Scientist: The target is a BolA family transcriptional regulator from a Planctomycetota bacterium.

Target sequence: MENQDIAKIITDAISGASCEVTDLTGTADHWGVKVVWSGFAELPLIQQHKKVMEAVRPYMTDGTNEIHAVQISTFSEND

Starting nanobody, numbered sequentially along the chain: EVQLVESGGGLVEAGGSLRLSCVASGLTLSSHNVAWFRQVPGQEREFVSHIQWFDDRAYYADSVKGRFTISRDNAKNAMYLQMNELKPDDTAVYYCAATEGFFYGYPSPDLFTFWGQGTQVTVSS

All structures and binding effects here are computed predictions, not laboratory measurements.

The first round makes F102→Y in the nanobody's CDR3. F102 rests against the target's L45 and H49, and its backbone hydrogen-bonds to that of target I72. What happens?

Colleague: The design ranks higher and becomes the current lead. Tyrosine keeps the same contacts, and its hydroxyl finds no evident partner, so the gain is unexplained.

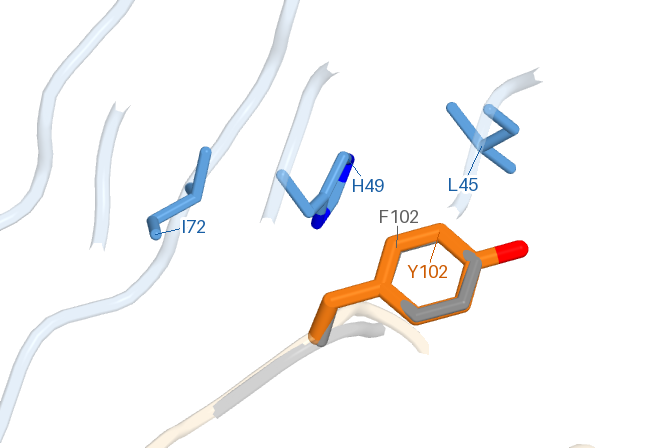
F102→Y beside target L45, H49 and I72, with the old side chain gray, the new one orange and target residues blue. In every panel, a dashed line is a polar contact in that particular model; the text counts only contacts that most of the models share.

Scientist: In CDR2, F54 lies against the target's I46 and K50. What about F54→L?

Colleague: It ranks about the same, so the current lead stays. Leucine keeps I46 and loses K50, suggesting that a smaller hydrophobic group is enough here.

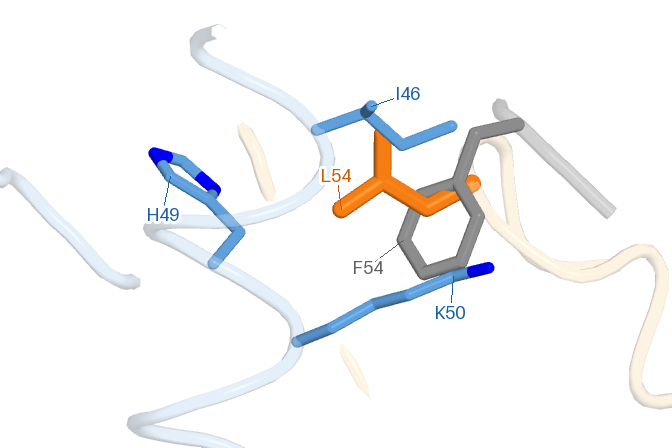
F54→L with target I46, H49 and K50.

Scientist: Y106 in CDR3 leans on target T61 and makes backbone hydrogen bonds with target H30 and H68. How does Y106→F fare?

Colleague: Predicted binding hardly changes, and tyrosine stays. All those contacts survive, so the hydroxyl seems to contribute little.

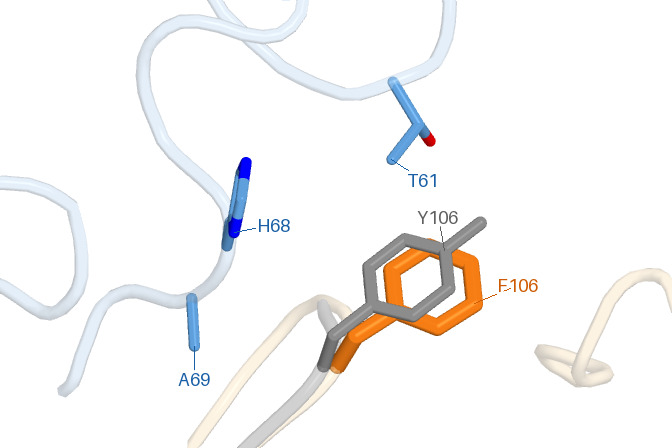
Y106→F near target T61, H68 and A69.

Scientist: Next come F103→Y and G105→D together in CDR3. F103 contacts the target's L24 and Q71, while G105 only grazes its M60, H68 and A69.

Colleague: That design is far less likely to bind, by the model, and is dropped. It has no reliable docked position. Aspartate may put bulk and charge where there is little room, but the added tyrosine hydroxyl could also be responsible.

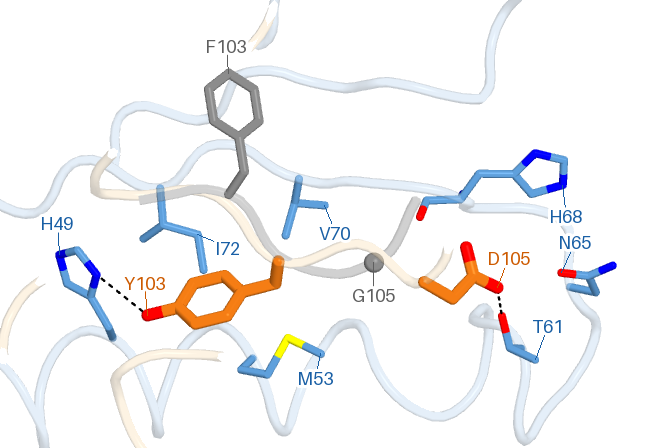
F103→Y and G105→D among target residues including H49, T61, H68 and V70.

Scientist: What about Y106→R, replacing the ring that sits on target T61 with a flexible, positive side chain?

Colleague: It is predicted to bind more tightly and takes over as the current lead. The backbone bond to target H68 remains, while the H30 bond and T61 packing disappear. Those losses don't account for an improvement, but the position apparently needs no aromatic ring.

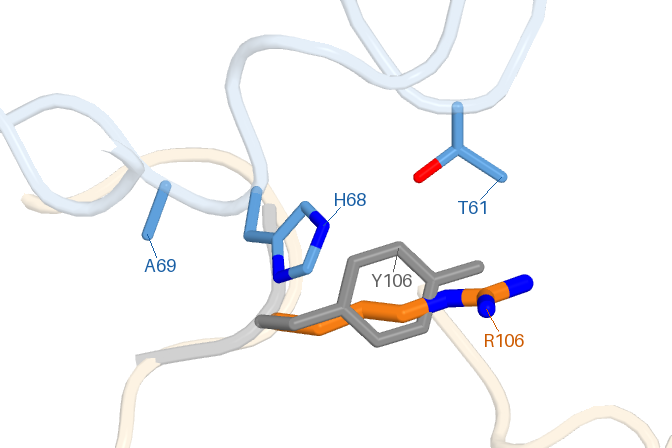
Y106→R alongside target T61, H68 and A69.

Scientist: Now two CDR2 mutations, F54→R and Y59→E. F54 contacts target I46 and K50, and Y59 just brushes target M53.

Colleague: The ranking is essentially level, and neither is kept. Arginine only skims target I46, and glutamate only skims T61. Perhaps these positions matter little at this stage, or the two effects cancel.

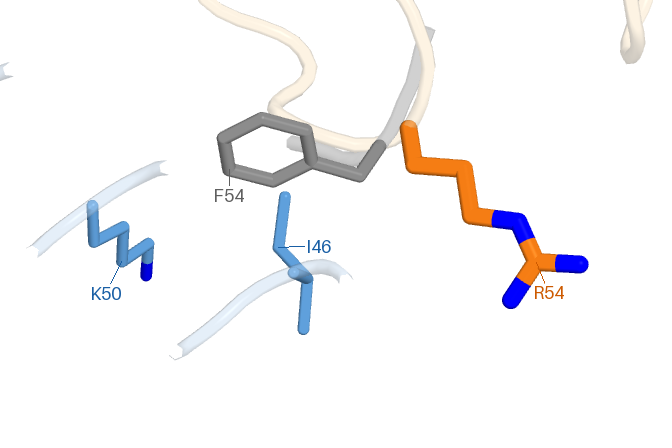
F54→R with target I46 and K50.

Scientist: Y102 sits against target L45 and H49 and pairs with the I72 backbone. What does reversing it, Y102→F, do now?

Colleague: There is no appreciable change in rank, so tyrosine remains. The contacts are identical. Whatever advantage tyrosine has in the first round does not show with R106 present, which argues against an essential role for its hydroxyl.

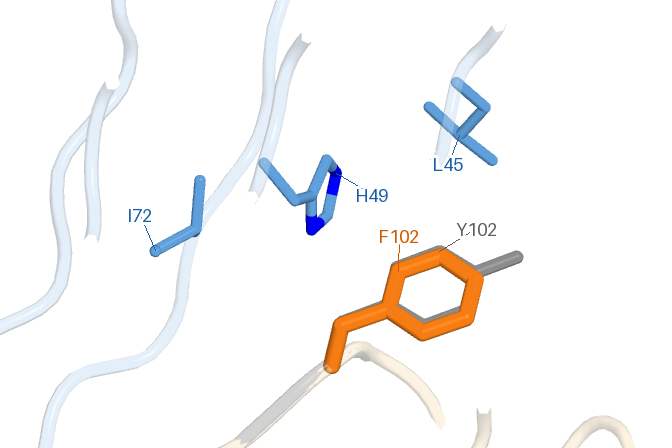
Y102→F beside target L45, H49 and I72.

Scientist: Consider F103→V with Y104→G. F103 touches target L24 and Q71. Y104 nestles among target H49, M53, V70 and I72, hydrogen-bonding to H49 and, backbone to backbone, to V70.

Colleague: The pair ranks far lower and is discarded. The model cannot place the nanobody with confidence. Removing a tyrosine that bridges a target helix and strand is the likeliest cause, though the valine's share can't be separated.

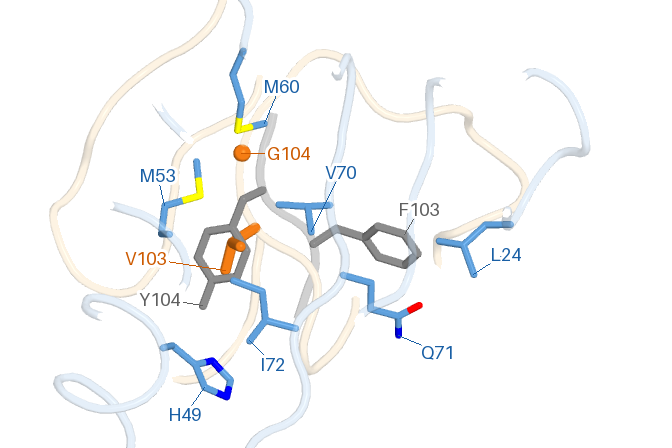
Y104→G and F103→V with target residues including H49, M53, V70, Q71 and I72.

Scientist: Then Y102→P with S108→A, both in CDR3? Y102 has its contacts with target L45, H49 and I72. S108 rests on target H30 and has a backbone hydrogen bond to it.

Colleague: Binding is predicted to be far weaker, with no dependable complex, and the current lead stands. Proline lacks an amide hydrogen and restricts the backbone, so it could disrupt the pairing with target I72. This round alone can't clear the alanine.

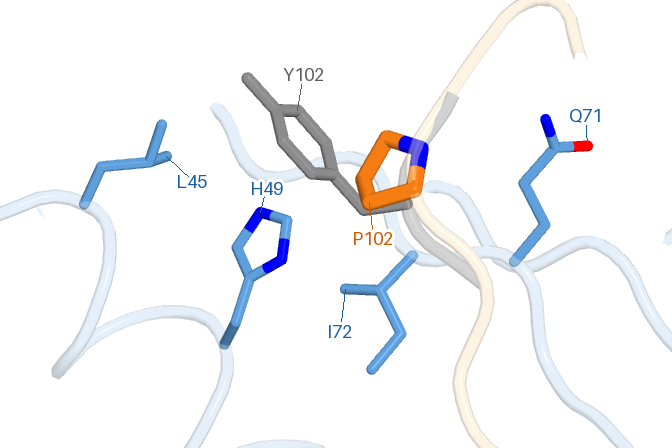
Y102→P near target L45, H49, Q71 and I72.

Scientist: What does G105→N do by itself, given that the glycine makes only glancing contact with target M60, H68 and A69?

Colleague: It ranks far lower, has no convincing bound arrangement, and is rejected. Asparagine is neutral, so charge isn't needed for a loss here. Together with the aspartate variant, it suggests that the loop needs glycine's small size or backbone freedom. Light contact does not mean a position is free to change.

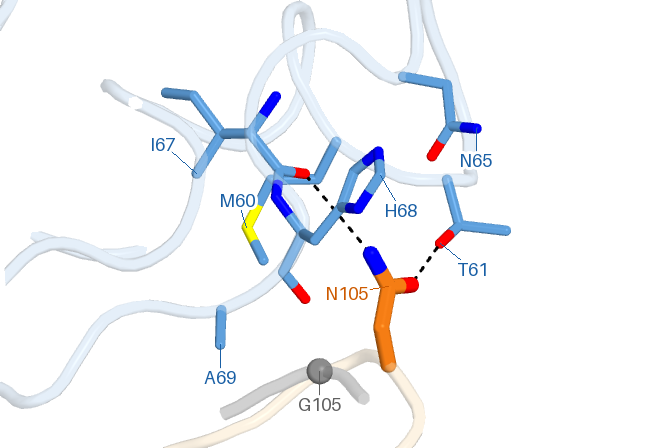
G105→N among target residues including M60, T61, H68 and A69.

Scientist: Now S108→A comes with Y102→I. Again, the serine contacts target H30, and the tyrosine contacts target L45, H49 and I72.

Colleague: This one is more likely to bind, by the model, and both mutations enter the current lead. Isoleucine keeps H49 and the I72 backbone bond but gives up L45. Alanine keeps both H30 interactions. CDR2 shifts too: F54 gains target L45 and H49 and loses K50, while W53 leaves target L45 and I46.

The smaller residue at 102 may let F54 settle onto that helix, although neither mutation is isolated. Alanine being acceptable here also points to proline as the earlier problem.

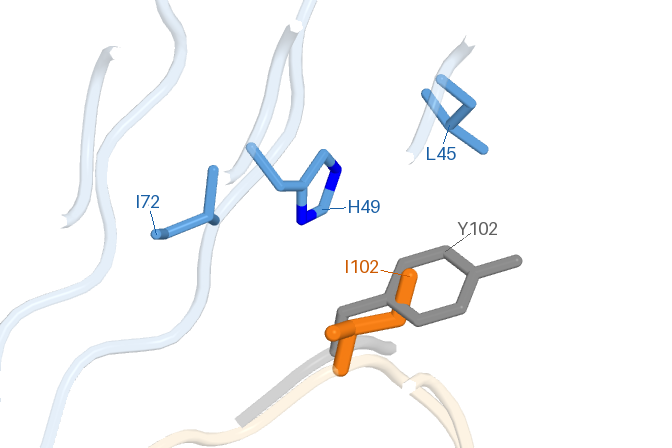
Y102→I with target L45, H49 and I72.

Scientist: In CDR3, G101 lightly touches target Q71, and P107 sits on target A69. How do G101→A and P107→L fare together?

Colleague: The design is far less likely to bind, by the model, and is set aside without a trustworthy pose. Glycine permits unusual backbone angles and proline restrains them, so either replacement might reshape the loop.

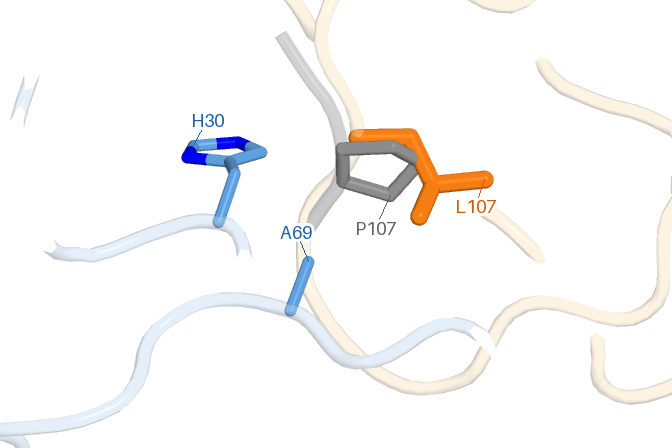
P107→L near target H30 and A69.

Scientist: Next is I102→V with L111→F, also in CDR3. I102 contacts target H49 and the I72 backbone, and L111 lies against target L24, T25 and H30.

Colleague: They rank far lower and are not carried forward. No confident complex emerges. Phenylalanine may be too bulky beside those target residues, or valine too short to cover H49; the pair can't tell us which.

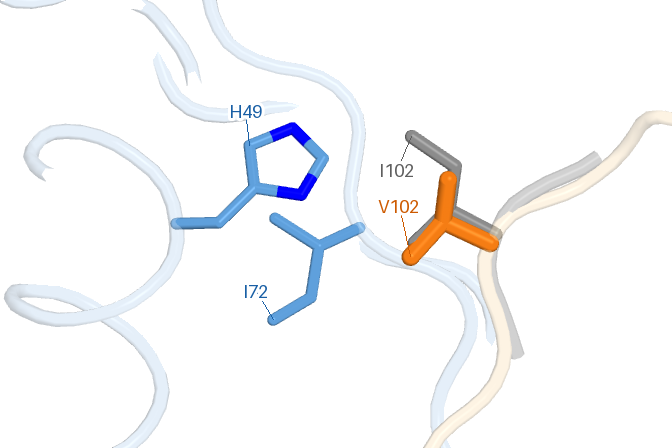
I102→V beside target H49 and I72.

Scientist: The nanobody's R57, in CDR2, sits close to a target arginine that is also numbered 57. What comes of R57→E in the nanobody?

Colleague: Tighter binding is predicted, and it joins the current lead. The glutamate forms a salt bridge with target R57. Turning repulsion between like charges into attraction is the probable reason, and no second mutation clouds the comparison.

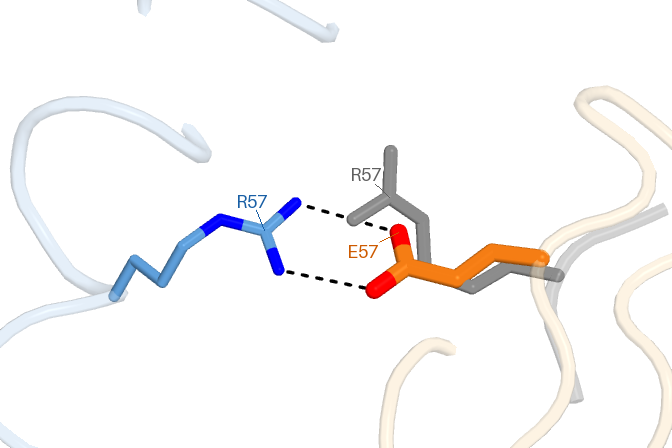
Nanobody R57→E facing target R57.

Scientist: F54→L returns, with F103→L. F54 now lies on target L45, I46 and H49, and F103 on target Q71.

Colleague: The combination ranks higher and becomes the current lead. Both leucines retain those partners, while the nanobody's L111 loses target H30. Smaller nonpolar side chains may fit more comfortably, but the contacts don't show why. F54→L alone is neutral in an earlier background, which isn't enough to credit F103→L, because the surroundings have changed.

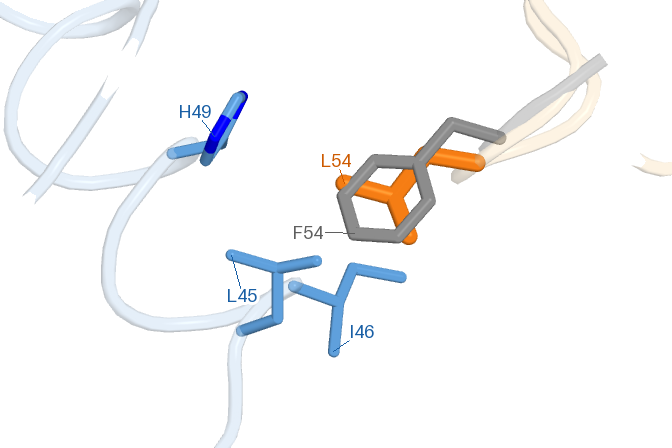
F54→L against target L45, I46 and H49.

Scientist: With I102 on target H49 and bonded to the I72 backbone, what does I102→Y do?

Colleague: It is about as likely to bind as before, by the model, so isoleucine stays. Tyrosine keeps both interactions and regains target L45 to no clear benefit. The position seems to accept either an aromatic ring or isoleucine.

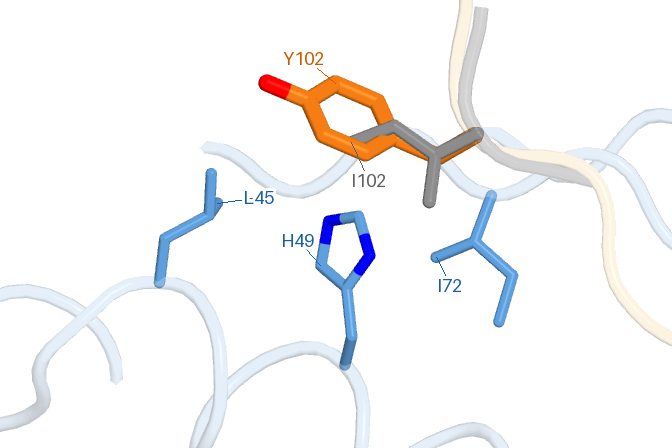
I102→Y with target L45, H49 and I72.

Scientist: Take L54→Q with R106→W. L54 covers target L45, I46 and H49. By now R106 packs against and hydrogen-bonds to target T61, besides its backbone bond with H68.

Colleague: This design is predicted to bind far more weakly and is dropped. Glutamine only grazes L45 and I46. Tryptophan keeps the T61 packing and H68 bond and gains a backbone bond to target H30, but loses the hydrogen bond to T61.

Losing that bond or the hydrophobic cover on the helix could matter. Still, arginine at 54 is tolerated in an earlier pair, so polarity there is not a proven cause.

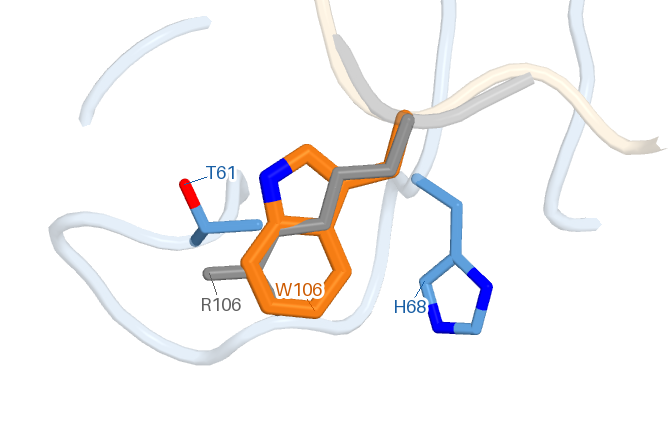
R106→W near target T61 and H68.

Scientist: What about G101→Y alone, where the glycine just brushes target Q71?

Colleague: It ranks lower, and glycine is retained. Tyrosine does pack against Q71, but the extra contact may come at a cost to the loop's shape.

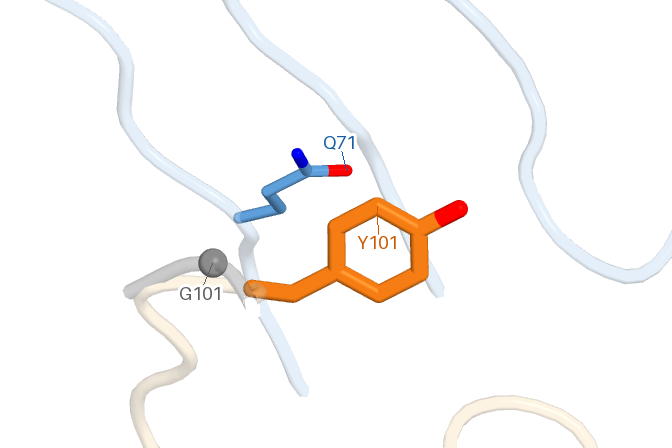
G101→Y beside target Q71.

Scientist: And G101→T, putting a smaller side chain at that same light contact with target Q71?

Colleague: Weaker binding is predicted here too, so the current lead holds. Threonine packs on Q71, while the nanobody's Y104 loses its packing on target V70. With both a large and a small replacement doing worse, glycine's backbone freedom is a plausible common explanation.

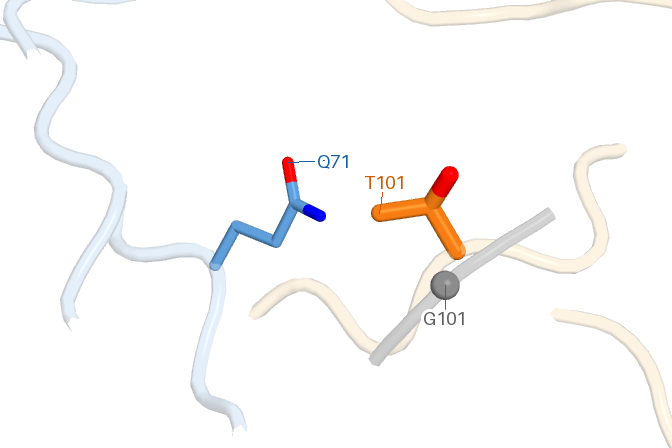
G101→T beside target Q71.

Scientist: Which design is best overall?

Colleague: The one carrying F54→L, R57→E, F102→I, F103→L, Y106→R and S108→A. It ranks far higher than the starting nanobody, and its interface is predicted with confidence.

Final sequence: EVQLVESGGGLVEAGGSLRLSCVASGLTLSSHNVAWFRQVPGQEREFVSHIQWLDDEAYYADSVKGRFTISRDNAKNAMYLQMNELKPDDTAVYYCAATEGILYGRPAPDLFTFWGQGTQVTVSS

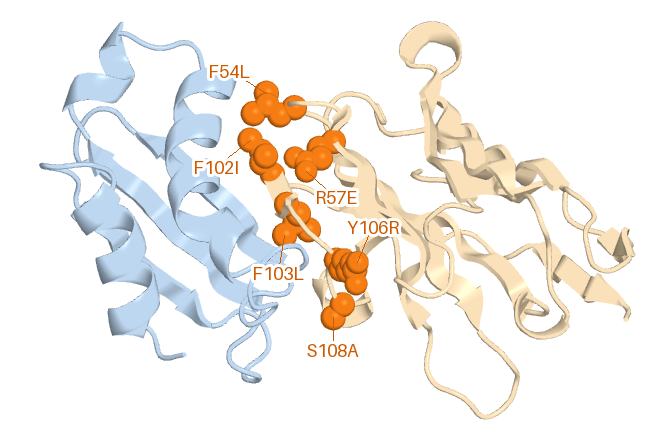
The whole final complex, with the target pale blue, the nanobody pale orange and side chains that differ from the start shown as orange spheres.

Scientist: So what does this target want from a binder?

Colleague: The predictions favor a CDR3 that pairs its backbone with the target's I72, V70 and H68, through nanobody positions 102, 104 and 106. Y104 is the apparent anchor, contacting target H49, M53, V70 and I72. Around it, they favor isoleucine or an aromatic residue at 102 against target H49, leucine at 103 against Q71, and arginine at 106 by T61. The best design also has P107 on target A69, a small alanine at 108 by H30, and L111 on L24 and T25.

In CDR2, they favor glutamate at 57 opposite the target's R57. Leucine at 54 suits the helix patch formed by target L45, I46 and H49, with the nanobody's D55 also touching I46.

The clearest things to avoid are a positive charge facing target R57 and replacing the nanobody's G101 or G105. Proline at 102, stripping Y104, leucine at 107, valine at 102 with phenylalanine at 111, and glutamine at 54 with tryptophan at 106 also look risky, though that evidence comes only from paired mutations.